# Editing a nanobody against a DUF1330 protein

The target is a DUF1330 domain-containing protein from Bacteroidota. All structures and binding effects described here are computed, not observed.

Target sequence: MLYYTQIVFVKEGQEAVFHAFEDQVLPLLERHKGTLLYRVRPDTASVLTTTLGHPYEIHLVSFPDRTDFESYRDDPERRQHITLKDTSVERILLVEGRRL

Starting nanobody: EVQLVESGGGLVQPGGSLRLSCAASGRTISNFWMAWYRQAPGKGRELVAGIFSSGRTSYADSVKGRFTISRDNAKNTLYLQMNSLRPEDTAVYYCVAEELPRLGLGTIIDAGPIYWGQGTLVTVSS

Backbone model:
């Protein structure tokens, strides 16, 4: 089981477009054996220390293996919505992990 | 930095063929997902075809069997062969690239930007 942490930074004023992107692509996770374990939207007061700026959302997602994550990333239906991602997302940091 | 320049658009009759090219510069495209999108007048951009660094391809249902995406990594170039063209294929065609960073346990990956070309116009009419 692999665990993916995404730290998402959204362009100012583009939050609704980002939500539209999520509405289209997050339901595709289960097609690829993905599970959304946490999805948090911290407010400004909850970000106690940063050198990277205020994250808009933080996701934790699990997949059985890397090929399942890659099949989700590469899904043509997900790729159909690339303009929503490009318009709204400033930056994504991705960390791949394993349970010890 | 990646720059993408499309060429090969033009006017063609229904049933005709065109070959689009997308020349990439600044970086090699061998580790990129590359794609063609198109935008008809008054519509949003839609995915036409995609090709992964592995060579795996995908196509919109409306173009399957008629269009072929390919890449030449030595020439740093993406192609779209368009056959059996129809009036509804009339659009501006855009080349798109996204670097797919190598995954690894404990590495922090900064997802790269999405690069777009300026577009090339394809007009299918009699």
């Amino acid at each position: 089981m692999l665990y993916y942490t995404q730290i998402v930074f959204v362009k100012e004023g583009q939050e609704a477009v980002f939500h539209a992107f999520e509405d289209q692509v997050l339901p595709l996770l289960e097609r690829h054996k993905g599970t959304l374990l946490y999805r948090v939207r911290p407010d400004t007061a909850s970000v106690l220390t940063t050198t990277l700026g205020h994250p808009y959302e933080i996701h934790l997602v699990s997949f059985p293996d890397r090929t399942d994550f890659e099949s989700y990333r590469d899904d043509p239906e997900r790729r159909q919505h690339i303009t929503l991602k490009d318009t709204s997302v400033e930056r994504i940091l991705l960390v791949e992990g394993r349970r010890l | 930095e990646v720059q993408l320049v499309e060429s090969g658009g033009g006017l063609v009759q229904p049933g005709g063929s065109l070959r689009l090219s997308c020349a990439a510069s600044g970086r090699t495209i061998s580790n990129f997902w590359m794609a063609w999108y198109r935008q008809a007048p008054g519509k949003g951009r839609e995915l036409v075809a995609g090709i992964f660094s592995s060579g795996r391809t995908s196509y919109a249902d409306s173009v399957k069997g008629r269009f072929t995406i390919s890449r030449d990594n030595a020439k740093n170039t993406l192609y779209l062969q368009m056959n059996s063209l129809r009036p509804e294929d009339t659009a501006v065609y855009y080349c798109v690239a996204e670097e797919l960073p190598r995954l690894g346990l404990g590495t922090i990956i900064d997802a790269g930007p999405i690069y777009w070309g300026q577009g090339t116009l394809v007009t299918v009419s009699s």

Numbering runs sequentially along each chain rather than following an antibody scheme.

The starting design covers two surfaces. Its CDR3 lies along a target strand, where binder G106, I109 and A111 form backbone hydrogen bonds with target E96, L94 and I92, respectively. Against the target's helical surface, binder W33, Y37, L47, I114 and W116 pack around the stretch from R79 to D86. Salt bridges link binder E98 to target R79 and K85, binder R56 to target D74, and binder D110 to target R91.

Each candidate is made from, and compared with, the incumbent, meaning the best design so far.

## 1. L103->I

Binder L103, in CDR3, rests against target R66 and F69. With isoleucine, predicted affinity is essentially unchanged, and the incumbent stays. I103 packs against target F69 and E96, and its backbone hydrogen-bonds to target R66. The site seems to accept either hydrophobic shape.

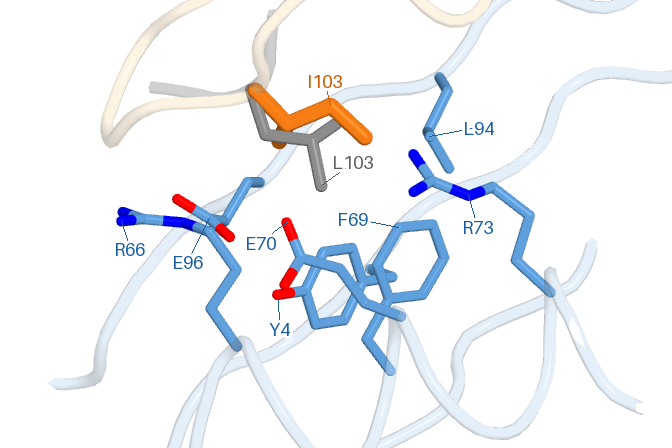
L103->I is shown with the old side chain gray, the new one orange, and target residues, including R66, F69 and E96, blue. Only one of the repeated predictions is pictured each time, with dashes for its possible hydrogen bonds; only those that persist from model to model count as bonds in the text.

## 2. W33->N, F52->N, L105->Q

Three hydrophobic binder residues become amides. W33 in CDR1 covers target R79 and I82, and F52 in CDR2 touches target D74. L105 in CDR3 lies on target G97 and R98, its backbone bonded to target E96.

Predicted affinity is far lower, and the edits are dropped. Both asparagines hydrogen-bond to target D74, but Q105 has no lasting contact and binder E98 loses its bridge to target R79. The new polar bonds probably cannot repay the lost packing.

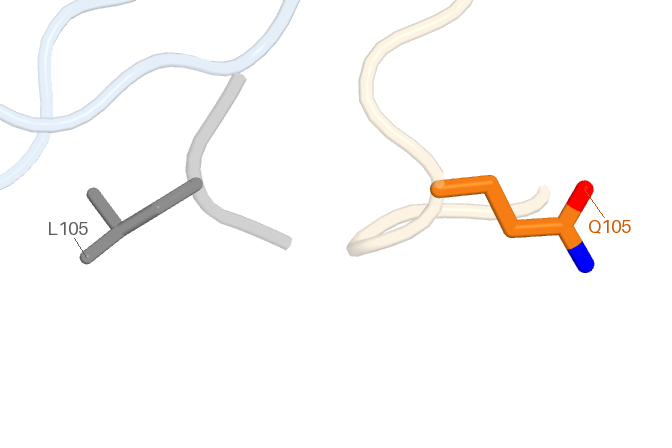
L105->Q appears with the old binder overlaid on the new pose and no target residue near enough to draw.

## 3. W33->Q, G104->N, L105->I

Binder W33, over target R79 and I82, changes along with L105, beside target E96 to R98, and G104, which grazes target R66 and E96. The set is predicted to destabilize the complex and is discarded.

Q33 reaches target D74 and R79 but not I82, and I105 lacks the backbone bond to target E96. Binder R45 and W116 also leave target T83, suggesting a looser fit on the helical surface.

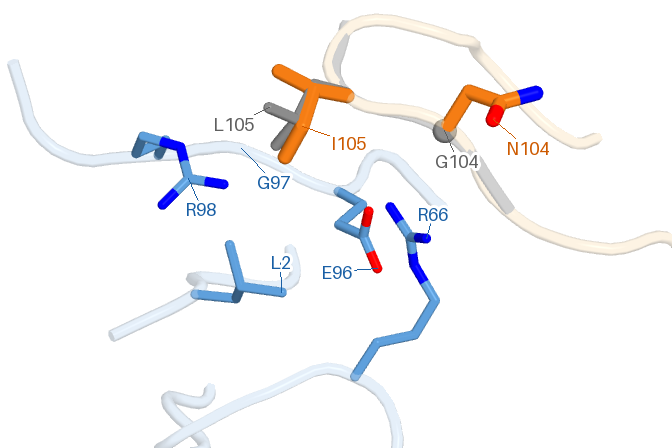
L105->I and G104->N are shown near target R66, E96, G97 and R98.

## 4. W33->E, F52->K, I108->V

Charges replace binder W33, on target R79 and I82, and F52, on target D74, while CDR3's I108, on target V95, shrinks. Predicted affinity is much lower, so the incumbent stands.

K52 forms a salt bridge with target D74, but binder R56 loses its own, and E33 brings negative charge near that aspartate. V108 keeps its contact, so repulsion and the missing aromatic rings are likelier causes.

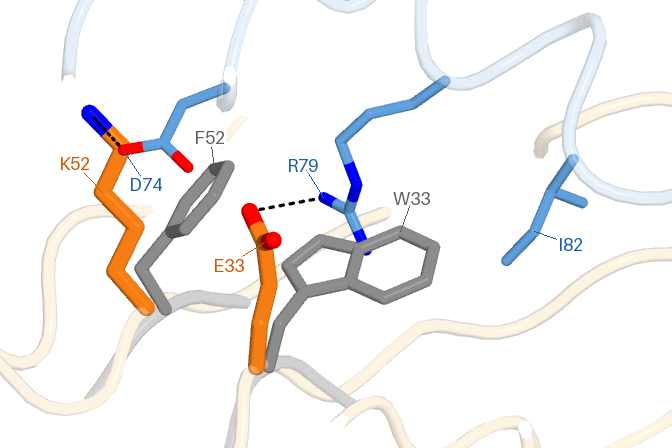
W33->E and F52->K are shown with target D74, R79 and I82.

## 5. W33->D, A111->V

Aspartate replaces the binder tryptophan covering target R79 and I82, and valine enlarges CDR3's A111, which adjoins target I92. The pair is predicted to destabilize the complex and is not kept.

V111 adds packing with target L94. D33 bridges to target R73 but sits near target D74, and binder E98 loses its bridge to target R79. Trouble around position 33 may mask useful packing at 111.

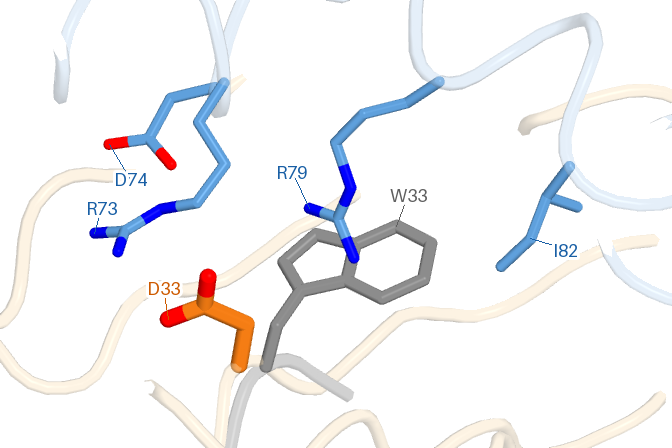
W33->D appears among target R73, D74, R79 and I82.

## 6. L100->V

This edit shortens binder L100, a CDR3 residue leaning on target R73. Predicted affinity holds about level, and leucine stays. V100 only brushes target R73 and R79, so the original packing probably contributes little.

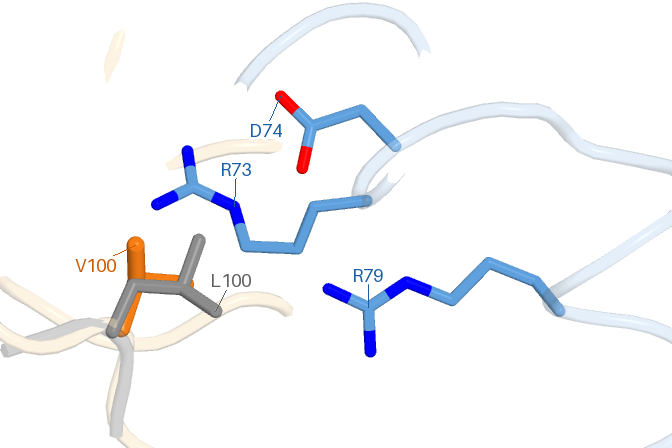
L100->V is shown beside target R73, D74 and R79.

## 7. R56->K, E98->M

Both binder residues form salt bridges: R56 in CDR2 with target D74, and E98 in CDR3 with target R79 and K85. Replacing them gives lower predicted affinity, and the incumbent remains.

K56 keeps its charge but finds no stable partner, while neutral M98 merely skims target R79 and I82. Lost charge pairing is the likely cost, though the edits' shares cannot be separated.

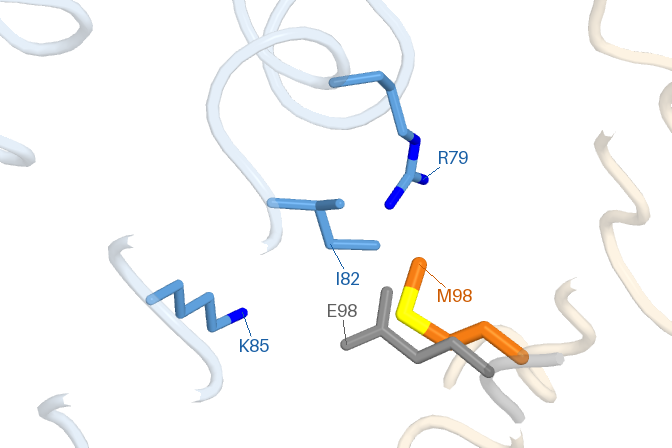
E98->M is shown with target R79, I82 and K85.

## 8. G104->K

Binder G104, in faint contact with target R66 and E96, gains a long, positive side chain. This is predicted neither to stabilize nor to destabilize the complex appreciably, so glycine stays. K104 forms no salt bridge with target E96 and may face solvent. Binder I108 picks up target L93 without evident benefit.

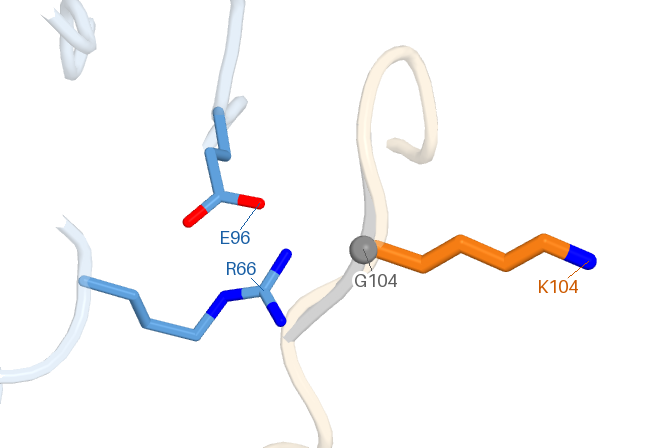
G104->K appears near target R66 and E96.

## 9. T107->S, I109->M

In CDR3, binder T107 lightly touches target L94 to E96, and I109 pairs its backbone with target L94. The candidate roughly matches the incumbent in predicted affinity and is set aside. Those contacts persist, and binder P101 now meets target L94. Backbone pairing plausibly explains the tolerance, since it needs no particular side chain.

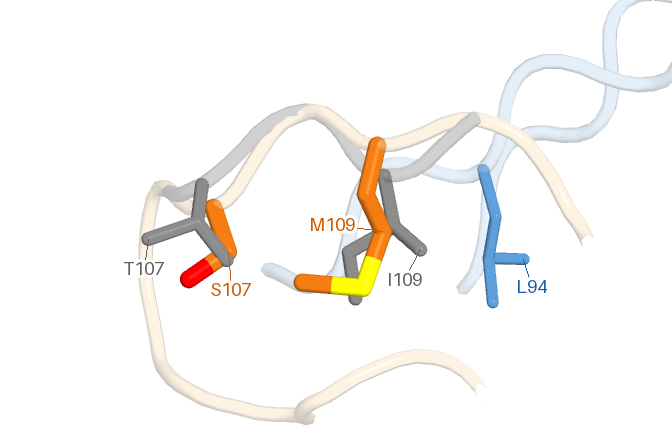
I109->M and T107->S are shown with target L94.

## 10. L105->P, T107->I

Binder L105 bonds to target E96 and lies against target G97 and R98, while T107 skims the target strand. Predicted affinity hardly moves, and neither edit is kept.

Proline, which has no backbone NH, loses the hydrogen bond and most of the packing. I107 remains peripheral, and binder I108 gains target L93. Either the L105 contacts matter little or other changes offset their loss.

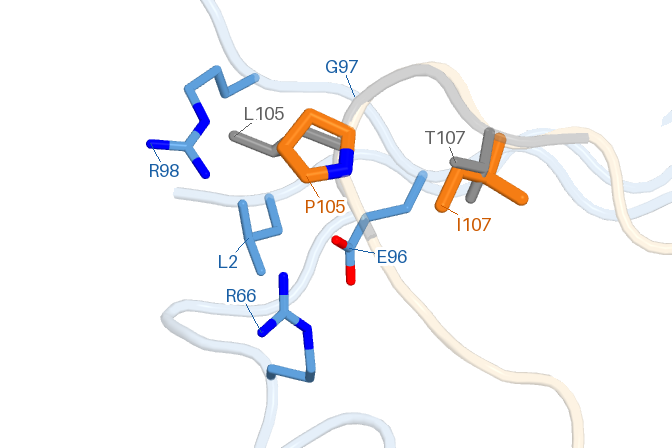
L105->P and T107->I appear near target E96, G97 and R98.

## 11. L105->V, I108->L

These edits reshape binder L105, beside target E96 to R98, and I108, on target V95. Together they are predicted to stabilize the complex, and the candidate becomes the incumbent.

V105 keeps the leucine's contacts and adds packing against target E96, while L108 still meets target V95. A closer fit along the strand is plausible, but neither edit can be credited alone.

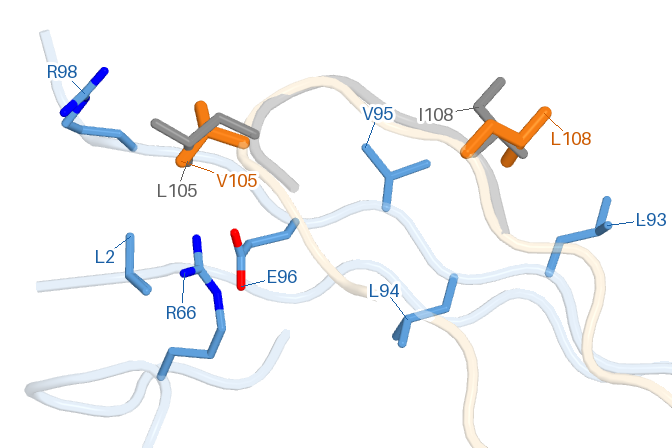
L105->V and I108->L are shown along target L93 to E96 and R98.

## 12. V96->A, I109->V, A111->I

Binder V96, at the base of CDR3, scarcely reaches target I82. Binder I109 and A111 pair with the backbones of target L94 and I92. Predicted affinity is higher, and all three edits carry forward.

A96 has no consistent target contact. V109 and I111 retain their backbone bonds, and both now pack against target L94. Burying more of that leucine probably helps.

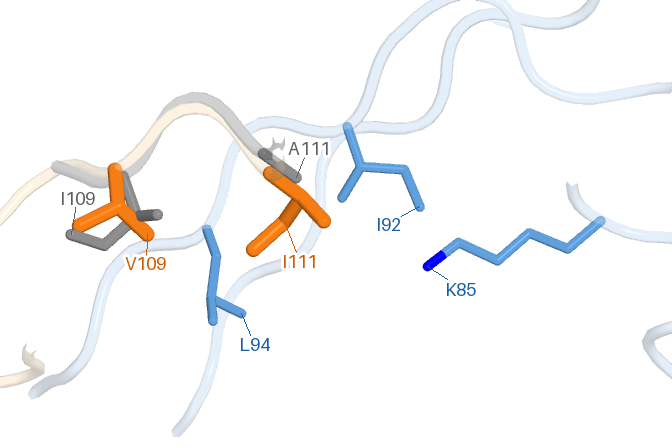
I109->V and A111->I are shown with target K85, I92 and L94.

## 13. W33->E

Binder W33, which in this incumbent lies against target R79, changes alone. The edit is predicted to destabilize the complex greatly and is rejected.

E33 forms a salt bridge with target R79, and binder M34 gains a backbone bond to it. However, binder E98 loses its bridge to that arginine, and E33 sits near the negative target D74. Repulsion may contribute, but candidates with neutral amides here also fare poorly, suggesting that the large ring itself matters.

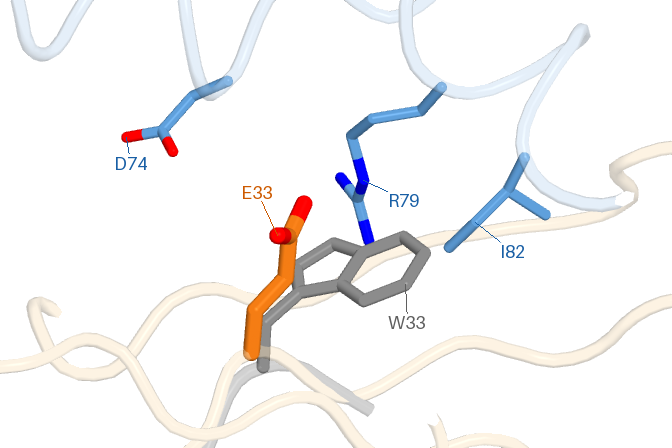
W33->E appears with target D74, R79 and I82.

## 14. F52->N

A small amide replaces binder F52, whose ring presses against target D74. Predicted affinity is higher, making this the new incumbent.

N52 has only slight contact with target D74, so no new bond explains the gain. Removing a nonpolar ring may leave the carboxylate better hydrated. The same edit appears in candidate 2, which shows how little a combined result can say about one member.

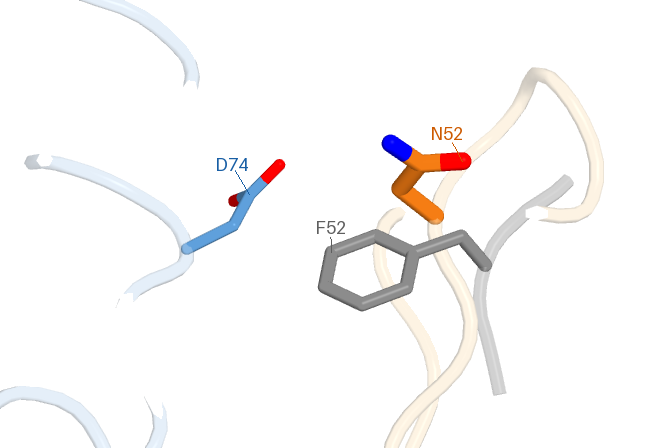
F52->N is shown beside target D74.

## 15. N52->H, I111->D

Binder N52 grazes target D74, while I111 packs against target I92 and L94. Changing both is predicted to destabilize the complex, so the incumbent holds.

H52 hydrogen-bonds to target D74. D111 keeps its hold on target I92 and bridges to target K85, but loses target L94. Lost hydrophobic packing and the cost of partly burying a charge may outweigh the new bonds, though histidine could share the blame.

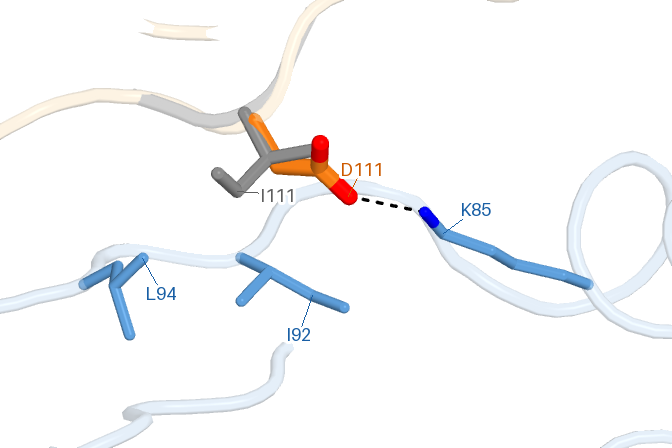
I111->D is shown among target K85, I92 and L94.

## 16. V109->I

Binder V109, which both bonds to and packs against target L94, reverts to isoleucine. Predicted affinity is about the same, and valine stays. I109 keeps the backbone bond without the packing, and binder T107 loses a backbone bond to target E96. This suggests that I109->V is not the main source of candidate 12's gain.

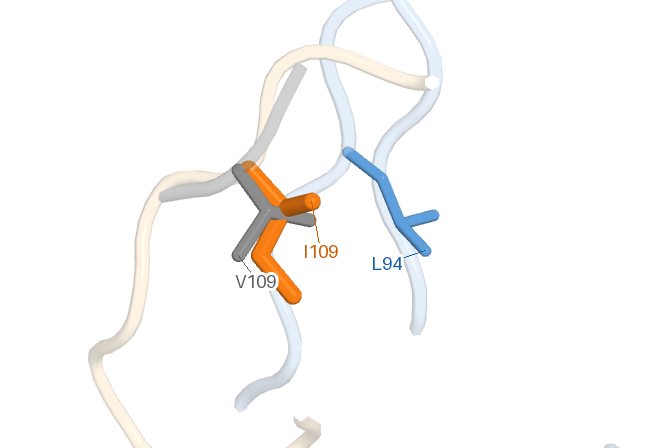
V109->I appears next to target L94.

## The resulting design

Candidate 14 is the best overall, with far higher predicted affinity than the start and a confidently modelled interface. It carries F52->N, V96->A, L105->V, I108->L, I109->V and A111->I.

Final sequence: EVQLVESGGGLVQPGGSLRLSCAASGRTISNFWMAWYRQAPGKGRELVAGINSSGRTSYADSVKGRFTISRDNAKNTLYLQMNSLRPEDTAVYYCAAEELPRLGVGTLVDIGPIYWGQGTLVTVSS

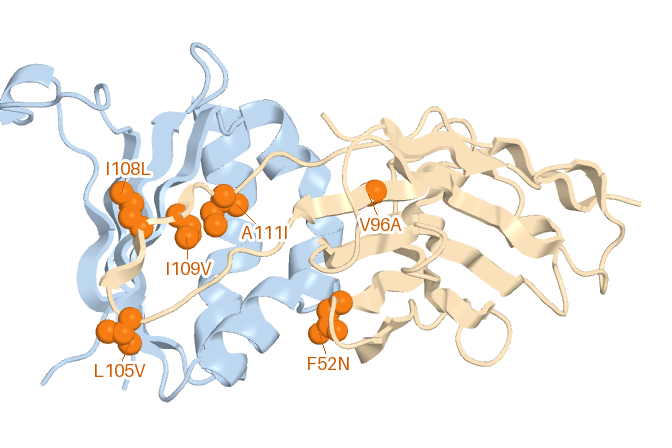
The whole complex shows the target in pale blue and the binder in pale orange, with side chains that differ from the start as orange spheres.

## What this target wants

Along the target strand from I92 to E96, the predictions favor CDR3 backbone pairing through binder positions 106, 107, 109 and 111, supported by aliphatic side chains. Binder V105 with L108 is favored, as is I111 with A96 and V109, although these gains belong to combinations. Binder positions 100, 103, 104, 107 and 109 appear tolerant of the alternatives tried.

On the helical surface, the predictions favor binder W33 against target R79, an acidic residue at binder 98 for target R79 and K85, and a small, neutral amide at binder 52 near target D74. Binder Y37, R45, L47, I114 and W116 supply further packing, but their importance is untested.

The predictions argue against small polar or acidic replacements for binder W33, and against giving up the R56 and E98 salt bridges together. Aspartate at binder 111 is also suspect. Here, a new hydrogen bond or salt bridge does not appear to repay the loss of good packing.